# Minibinder design against a calcium-mediated lectin domain

The target was a calcium-mediated lectin domain-containing protein from Pseudomonadota, possibly represented here by a single domain. Its binding site lay mostly on β-strands, where aromatic and aliphatic side chains were interspersed with polar ones and bordered by loops.

Target sequence: MPNPINVNISVTQPNVTLYIMVDTFAAYTQQATIQCPNQQTLTANGNGEGKRIGFWTYPISTPGIYSFQCLIQYNDGSGFKPSQAVASGAFSTLSLNQTVVFSEDAGDSDMNDCFVTFMWFASGVTPK

Starting binder sequence: EKSKSLKEKFTEAFKKAFEELLKEKGKKSKKIRSIFDALFNIHLRFYEENMADEPDPEIVAAFALSSKLIAKSIQ

The two are predicted to dock like this:
Amino acid sequence: MPNPINVNISVTQPNVTLYIMVDTFAAYTQQATIQCPNQQTLTANGNGEGKRIGFWTYPISTPGIYSFQCLIQYNDGSGFKPSQAVASGAFSTLSLNQTVVFSEDAGDSDMNDCFVTFMWFASGVTPK
Amino acid sequence: EKSKSLKEKFTEAFKKAFEELLKEKGKKSKKIRSIFDALFNIHLRFYEENMADEPDPEIVAAFALSSKLIAKSIQ
Repeated sequence: MPNPINVNISVTQPNVTLYIMVDTFAAYTQQATIQCPNQQTLTANGNGEGKRIGFWTYPISTPGIYSFQCLIQYNDGSGFKPSQAVASGAFSTLSLNQTVVFSEDAGDSDMNDCFVTFMWFASGVTPK
Repeated sequence: EKSKSLKEKFTEAFKKAFEELLKEKGKKSKKIRSIFDALFNIHLRFYEENMADEPDPEIVAAFALSSKLIAKSIQ
């Protein structure tokens, strides 16, 4: 039972912007609670198919490993319950570093109900 | 200015990436398909909201590749 699930974000360049996003593909209400290394808590609530329910930037000045904790819950009408959650490995290309947390609110399907995405771009790539 | 739309560029790149994913995994396409489709939506929305109008083929390719690798890692 992975609640909360730990996500370690490795940042190998100074002065990056980490994007943190929460997206739902579910009818049940999802709640994502993200504990940040700077003690900030980010919270998103919502439901829907292909719905962005949270979007934040987290500036990182110094290369290092930054630990986030993600708690993903769903509410089927009886109160919030913990989802099954799994974090991907970190995937890097020349332009992009990304880690995604997947979750399932029903216990027997596709691990596609609520996603928490952490990503940052190599320097000179992030547009405004 | 009137090139292929961003969505068309994303669709082309992600379709190719999905074909490669199925070849590499060889099974369980339903679960993998659902996750991959979600990642398509997530990345396309990010691009639409946060990046320039003109599709950058390097970024689109990076999103497609990352999504393939992420979906491949499940199971």

The 75-residue minibinder met this surface mainly through helices 2 and 3. All structures and binding outcomes here were computed, and none was tested experimentally. Each round applied swaps to the working design, the best so far, and was compared with it.

## 1. A38M+L65F

As a variant of the working design, A38M+L65F was a weaker predicted binder and was dropped. Met38, in helix 2, touched the same target residues as the alanine, Phe25 and Phe115. In helix 3, Phe65 met target Phe91 where leucine had met Thr93. Binder Leu39 also lost target Val100. The added bulk may have disturbed the fit, but neither swap was tested alone.

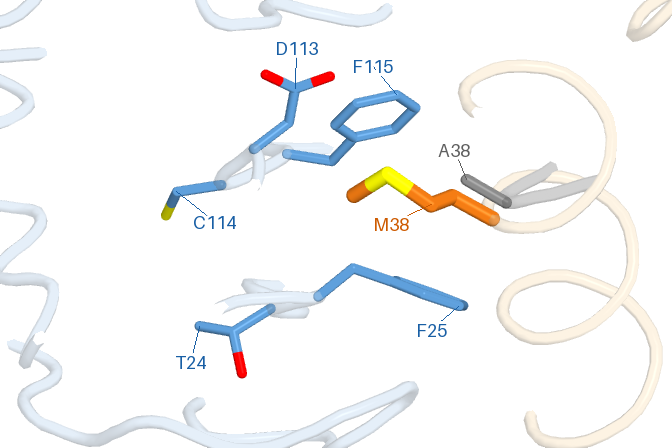
A38M near target Phe25 and Phe115, with the old side chain gray, the new one orange and target residues blue. Dashes in these pictures mark polar contacts in a single prediction; the description keeps to bonds found in a majority of the models.

## 2. R45K+E49K

The R45K+E49K variant showed essentially unchanged predicted binding and was not kept. In helix 2, Lys45 preserved the hydrogen bond to the target's Gly50 backbone but no longer rested against Arg52. Reversing the charge at binder position 49 removed its salt bridge to target Arg52, which suggested that this ion pair contributed little.

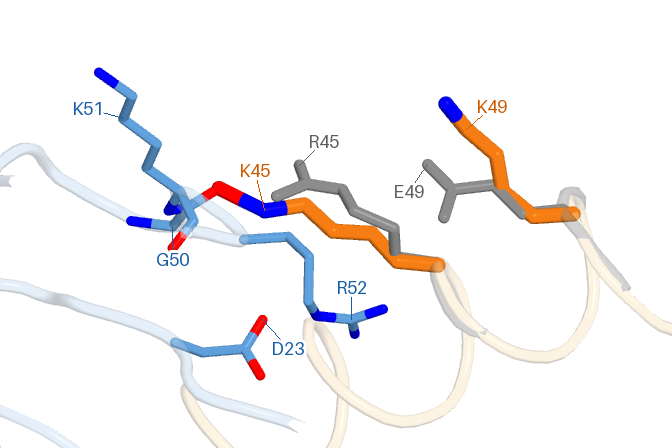
R45K+E49K beside target Gly50 and Arg52.

## 3. L65K+I70N

L65K+I70N, both in helix 3, had a neutral influence on modelled binding and was set aside. Lys65 shifted from target Thr93 to Phe91. Binder Ile70 had nestled among target Ser88, Phe91, Gln98, Val100 and Phe102, whereas asparagine touched Phe102 and hydrogen-bonded to Ser88. That bond may have compensated for the lost nonpolar contact.

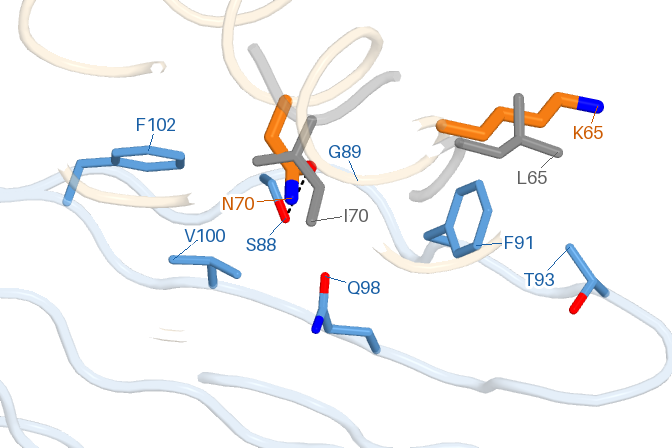
L65K+I70N with target Ser88, Phe91, Thr93 and Phe102.

## 4. R45M+E58T

R45M+E58T was predicted to bind about as well as the working design, which stayed in place. Met45 lay against target Gly50 without arginine's hydrogen bond or its contact with Arg52. Thr58, in helix 3, lost glutamate's hydrogen bond to target Ser95. Neither polar link appeared essential.

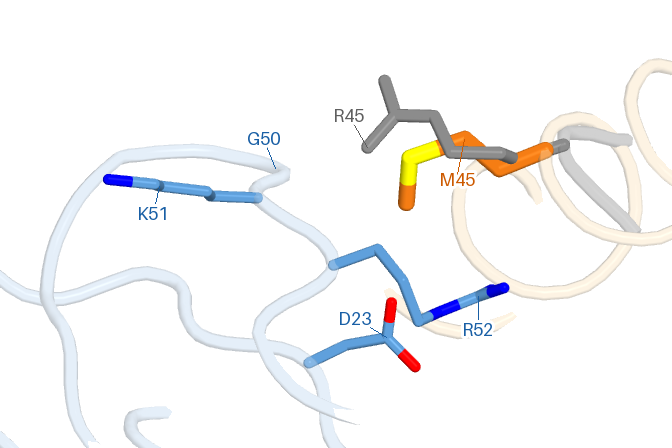
R45M beside target Gly50 and Arg52.

## 5. S34A+A52F

The S34A+A52F variant showed similar computed binding and was not adopted. Binder Ser34, in helix 2, had only grazed target Asp110 and Asn112, while alanine settled against Asn112. In the binder's loop, Phe52 reached target Thr126 and Lys128, where alanine had made no lasting contact. Binder Ala62 gained target Leu94, and Glu58 lost its bond to Ser95. The extra peripheral contact brought no net benefit.

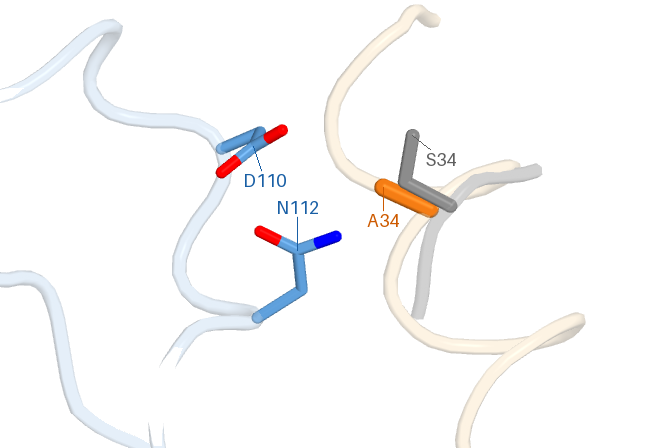
S34A near target Asp110 and Asn112.

## 6. A38K+L69Y

A38K+L69Y had little influence on predicted binding and was not retained. Lys38 stayed against target Phe25 and Phe115, so a long side chain could fit there. Tyr69, in helix 3, added target Gly89 to leucine's contact with Phe91. Binder Leu39 again lost target Val100, making that loss alone an unlikely explanation for round 1.

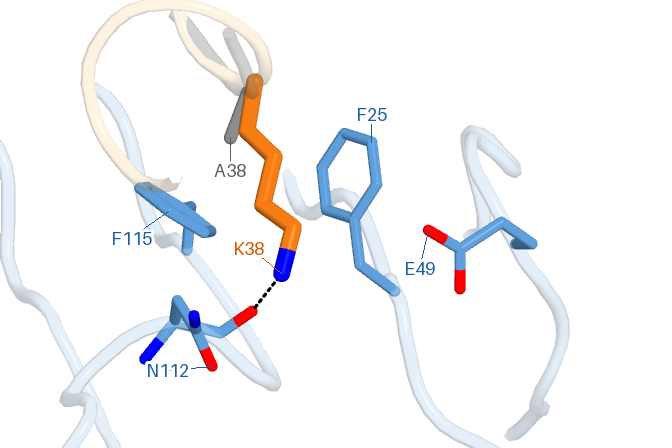
A38K with target Phe25, Asn112 and Phe115.

## 7. K31R+E58D

K31R+E58D was an equally effective binder in the model, and the working design stood. Binder Lys31, in helix 2, had leaned on target Asp110 and Met111, but arginine only brushed Met111. The shorter Asp58 gave up the hydrogen bond to target Ser95. Both loop contacts seemed dispensable.

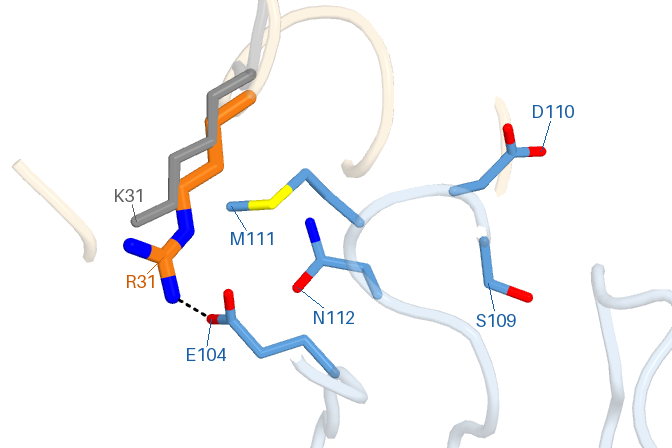
K31R beside target Asp110 and Met111.

## 8. I42L+F46M

The I42L+F46M variant showed far poorer predicted binding and was discarded. In helix 2, Ile42 had fitted against target Asp23, Phe25 and Phe115, with a backbone hydrogen bond to Arg52. Binder Phe46 had sat among target Tyr19, Met21, Phe55, Met119 and Phe121. The variant could not be placed reliably on the target. Both replacements were hydrophobic, so shape probably mattered, whether isoleucine's branching, phenylalanine's flat ring or both.

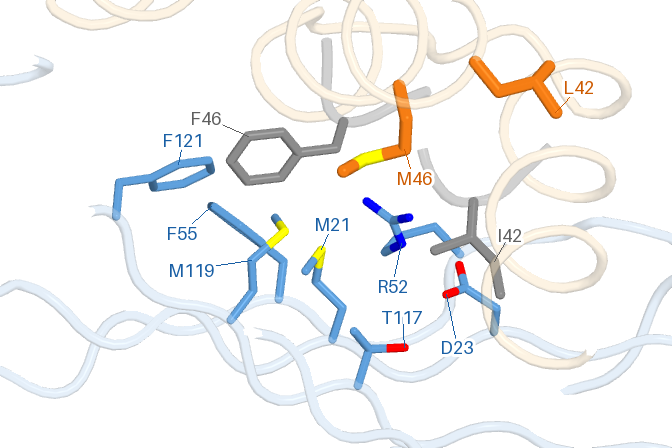
I42L+F46M with target Met21, Asp23, Phe55, Met119 and Phe121.

## 9. S66A+I70H

S66A+I70H, in helix 3, was predicted to favor binding and became the working design. Ala66 traded serine's hydrogen bond to target Gln98 for contact with Phe91. His70 gave up Phe91 but hydrogen-bonded to target Ser88 and Gln98 while remaining against Val100 and Phe102. Binder Leu65 moved from target Thr93 to Phe91, and Ile59 gained Phe121.

Histidine's ring offers both polar nitrogens and a flat face, which plausibly suited this mixed patch. The swaps may have been complementary, with His70 taking over the bond to Gln98, but their contributions were not separated.

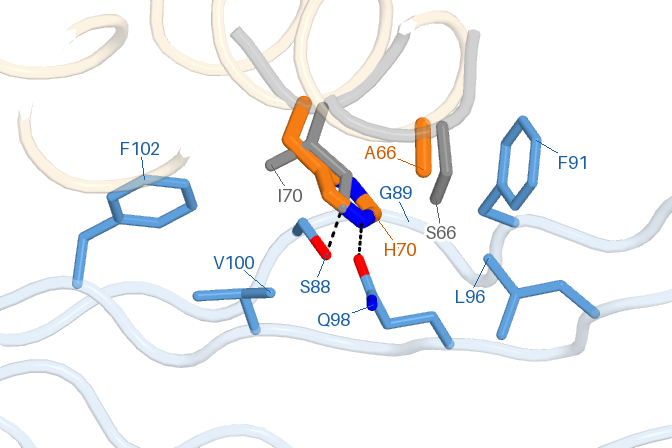
S66A+I70H among target Ser88, Phe91, Gln98, Val100 and Phe102.

## 10. N41Q+E49D

N41Q+E49D was computed to match the working design and was not carried forward. Gln41, in helix 2, touched target Phe25 as asparagine had. Asp49 lost the salt bridge to target Arg52, and binder Arg45 lost its bond to the Gly50 backbone. These polar links again looked optional.

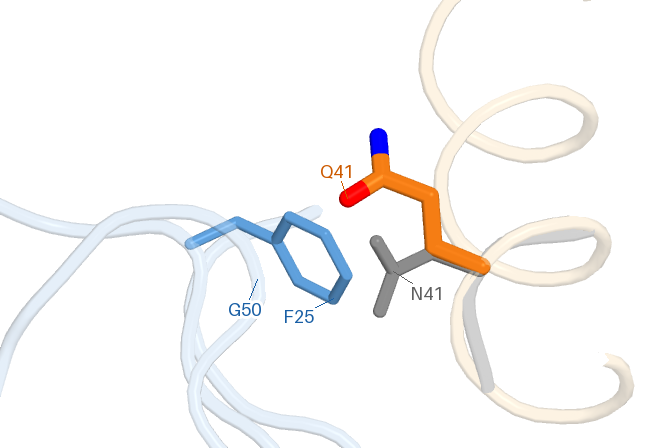
N41Q near target Phe25 and Gly50.

## 11. A62S+I74K

The A62S+I74K variant showed much poorer modelled binding and was dropped. In helix 3, Ser62 kept alanine's contact with target Leu96 and added Leu94 and a backbone hydrogen bond to Thr93. Lys74 touched target Phe102, as isoleucine had. Binder Leu65 and Ala66 both left Phe91, although His70 gained it. Placing a hydroxyl and a charge against nonpolar surfaces may have been costly, but the contacts did not single out either swap.

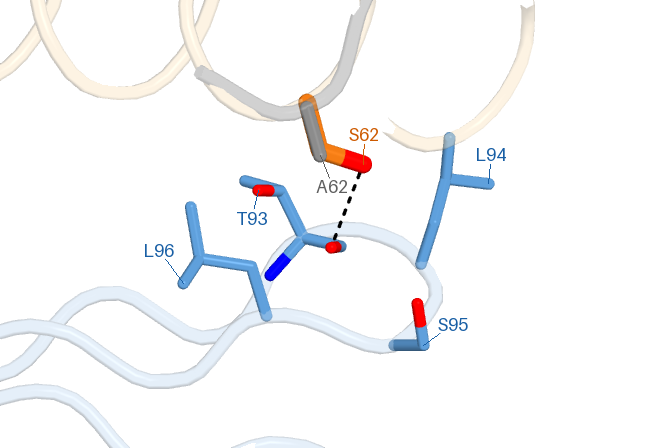
A62S beside target Thr93, Leu94 and Leu96.

## 12. A66L+I74M

A66L+I74M strongly disfavored binding in the prediction and was not kept. Leu66 extended beyond target Phe91 to Leu96 and Gln98, while Met74 remained on Phe102. Binder His70 fitted less closely against target Ser88, and Leu65 returned from Phe91 to Thr93. Leucine may have crowded the helix. Alternatively, position 74 may have needed a branched side chain, since it also lost one in round 11.

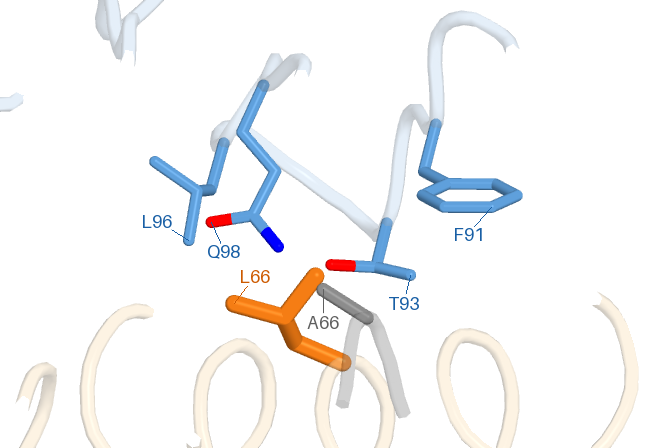
A66L with target Phe91, Leu96 and Gln98.

## 13. R45L+N50S

R45L+N50S was a far weaker predicted binder than the working design and was discarded. Binder Arg45 had engaged target Gly50 and Arg52. Asn50, at the end of helix 2, had rested on target Phe55 and shared a backbone-to-backbone hydrogen bond with Lys128. No trustworthy binding arrangement emerged for the variant. Earlier tolerance of lysine and methionine at position 45 cast suspicion on N50S, though branched leucine might have fitted poorly where those flexible chains did not.

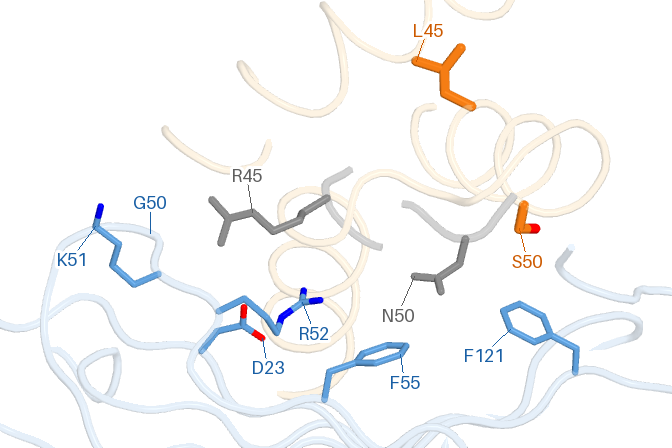
R45L+N50S laid onto the earlier design's pose, near target Gly50, Arg52 and Phe55.

## 14. I35Q+A71V

The I35Q+A71V variant showed better predicted binding and became the working design. In helix 2, Gln35 kept isoleucine's contact with target Phe102 and exchanged Met111 for a hydrogen bond to the Asp110 backbone. In helix 3, Val71 reached Phe102, which alanine had not steadily touched. Binder Ser73 gained a hydrogen bond to the target's Gly89 backbone, Ile74 gained Ser88, and His43 drew closer to Gln98.

Glutamine's amide plausibly suited the loop backbone while valine added nonpolar cover over Phe102, but the gain could be credited only to the pair.

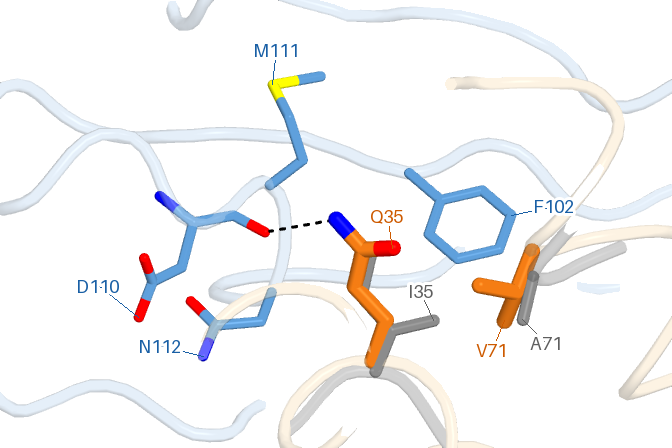
I35Q+A71V around target Phe102, Asp110 and Met111.

## 15. H43N+I74V

H43N+I74V had a neutral influence on computed binding and was set aside. Asn43, in helix 2, preserved the hydrogen bond to target Gln98 with less surface contact. Val74 retained isoleucine's target partners, Val86, Ser88 and Phe102. This fitted a preference for β-branched side chains at position 74, without proving it.

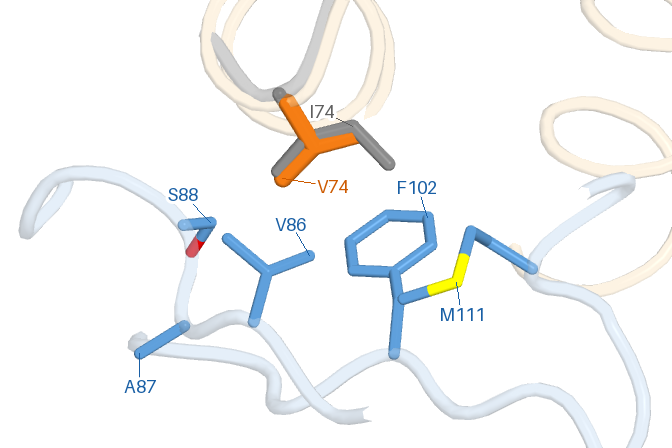
I74V against target Val86, Ser88 and Phe102.

## 16. S34N+L65Q

S34N+L65Q was predicted to be as effective as the working design and was not adopted. Binder Ser34 by now hydrogen-bonded to target Asn112, whereas asparagine only skimmed Asp110 and Asn112. Gln65 kept leucine's contact with target Phe91, and binder Leu69 gained Gly89. As in round 3, position 65 accepted a polar side chain.

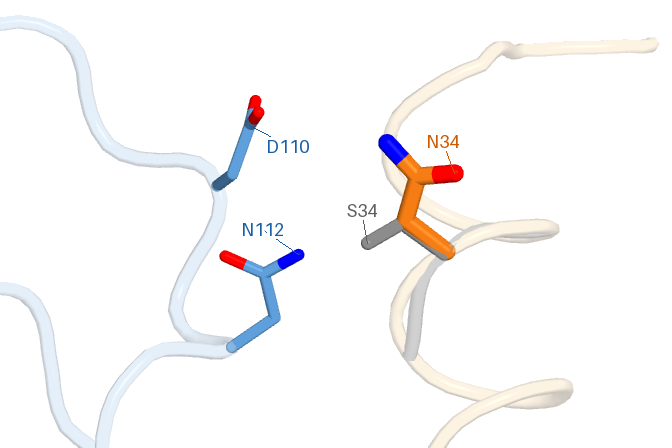
S34N near target Asp110 and Asn112.

## 17. M51L+L65Q

The M51L+L65Q variant showed no clear change in predicted binding and was not kept. Met51, in the binder's loop, had rested on target Pro127, while leucine made only glancing contact with Thr126, Pro127 and Lys128. Gln65 again lay against target Phe91. Close contact between position 51 and the target's tail seemed to matter little.

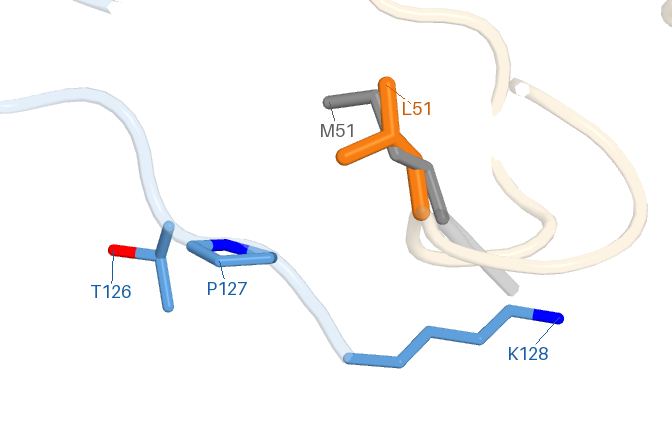
M51L beside target Thr126, Pro127 and Lys128.

## The final design

The best design came from round 14 and carried I35Q+S66A+I70H+A71V. It was predicted to bind far better than the starting design, with a confidently modelled interface.

Final binder sequence: EKSKSLKEKFTEAFKKAFEELLKEKGKKSKKIRSQFDALFNIHLRFYEENMADEPDPEIVAAFALASKLHVKSIQ

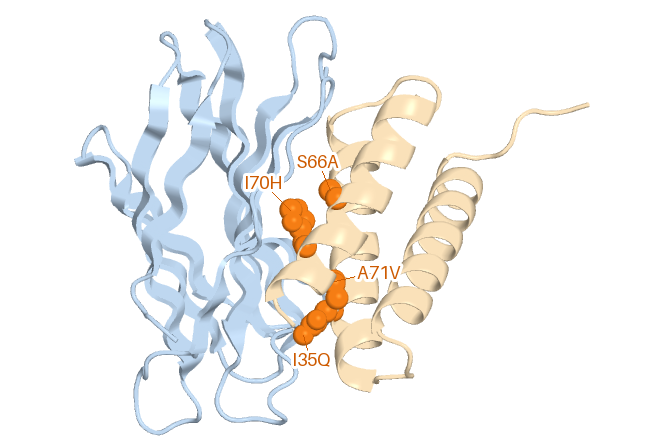
The final complex, with the target pale blue, the binder pale orange and side chains that differ from the start as orange spheres.

## What this target wants from a binder

The predictions favored a closely fitted hydrophobic core: binder Ile42 against target Phe25 and Phe115, and aromatic Phe46 among Tyr19, Met21, Phe55, Met119 and Phe121. Binder Leu39 and Phe63 extended this core but were never varied.

Along helix 3, they favored small Ala66 together with His70, which could bond to target Ser88 and Gln98 while covering Val100 and Phe102. Around target Phe102, they favored the binder's Gln35 and Val71 as a pair, with isoleucine or valine at position 74. Histidine or asparagine at binder position 43 served to bond with target Gln98.

Binder positions 31, 34, 41, 49, 51 and 58 tolerated the changes tried, and position 65 accepted polar residues. The predictions argued against reshaping Ile42 and Phe46, combining Leu45 with Ser50, or pairing Met38 with Phe65. They also disfavored a hydroxyl at 62 or extra bulk at 66 alongside a long, unbranched side chain at 74. Each of these cautions rested on paired swaps, so individual responsibility remained uncertain.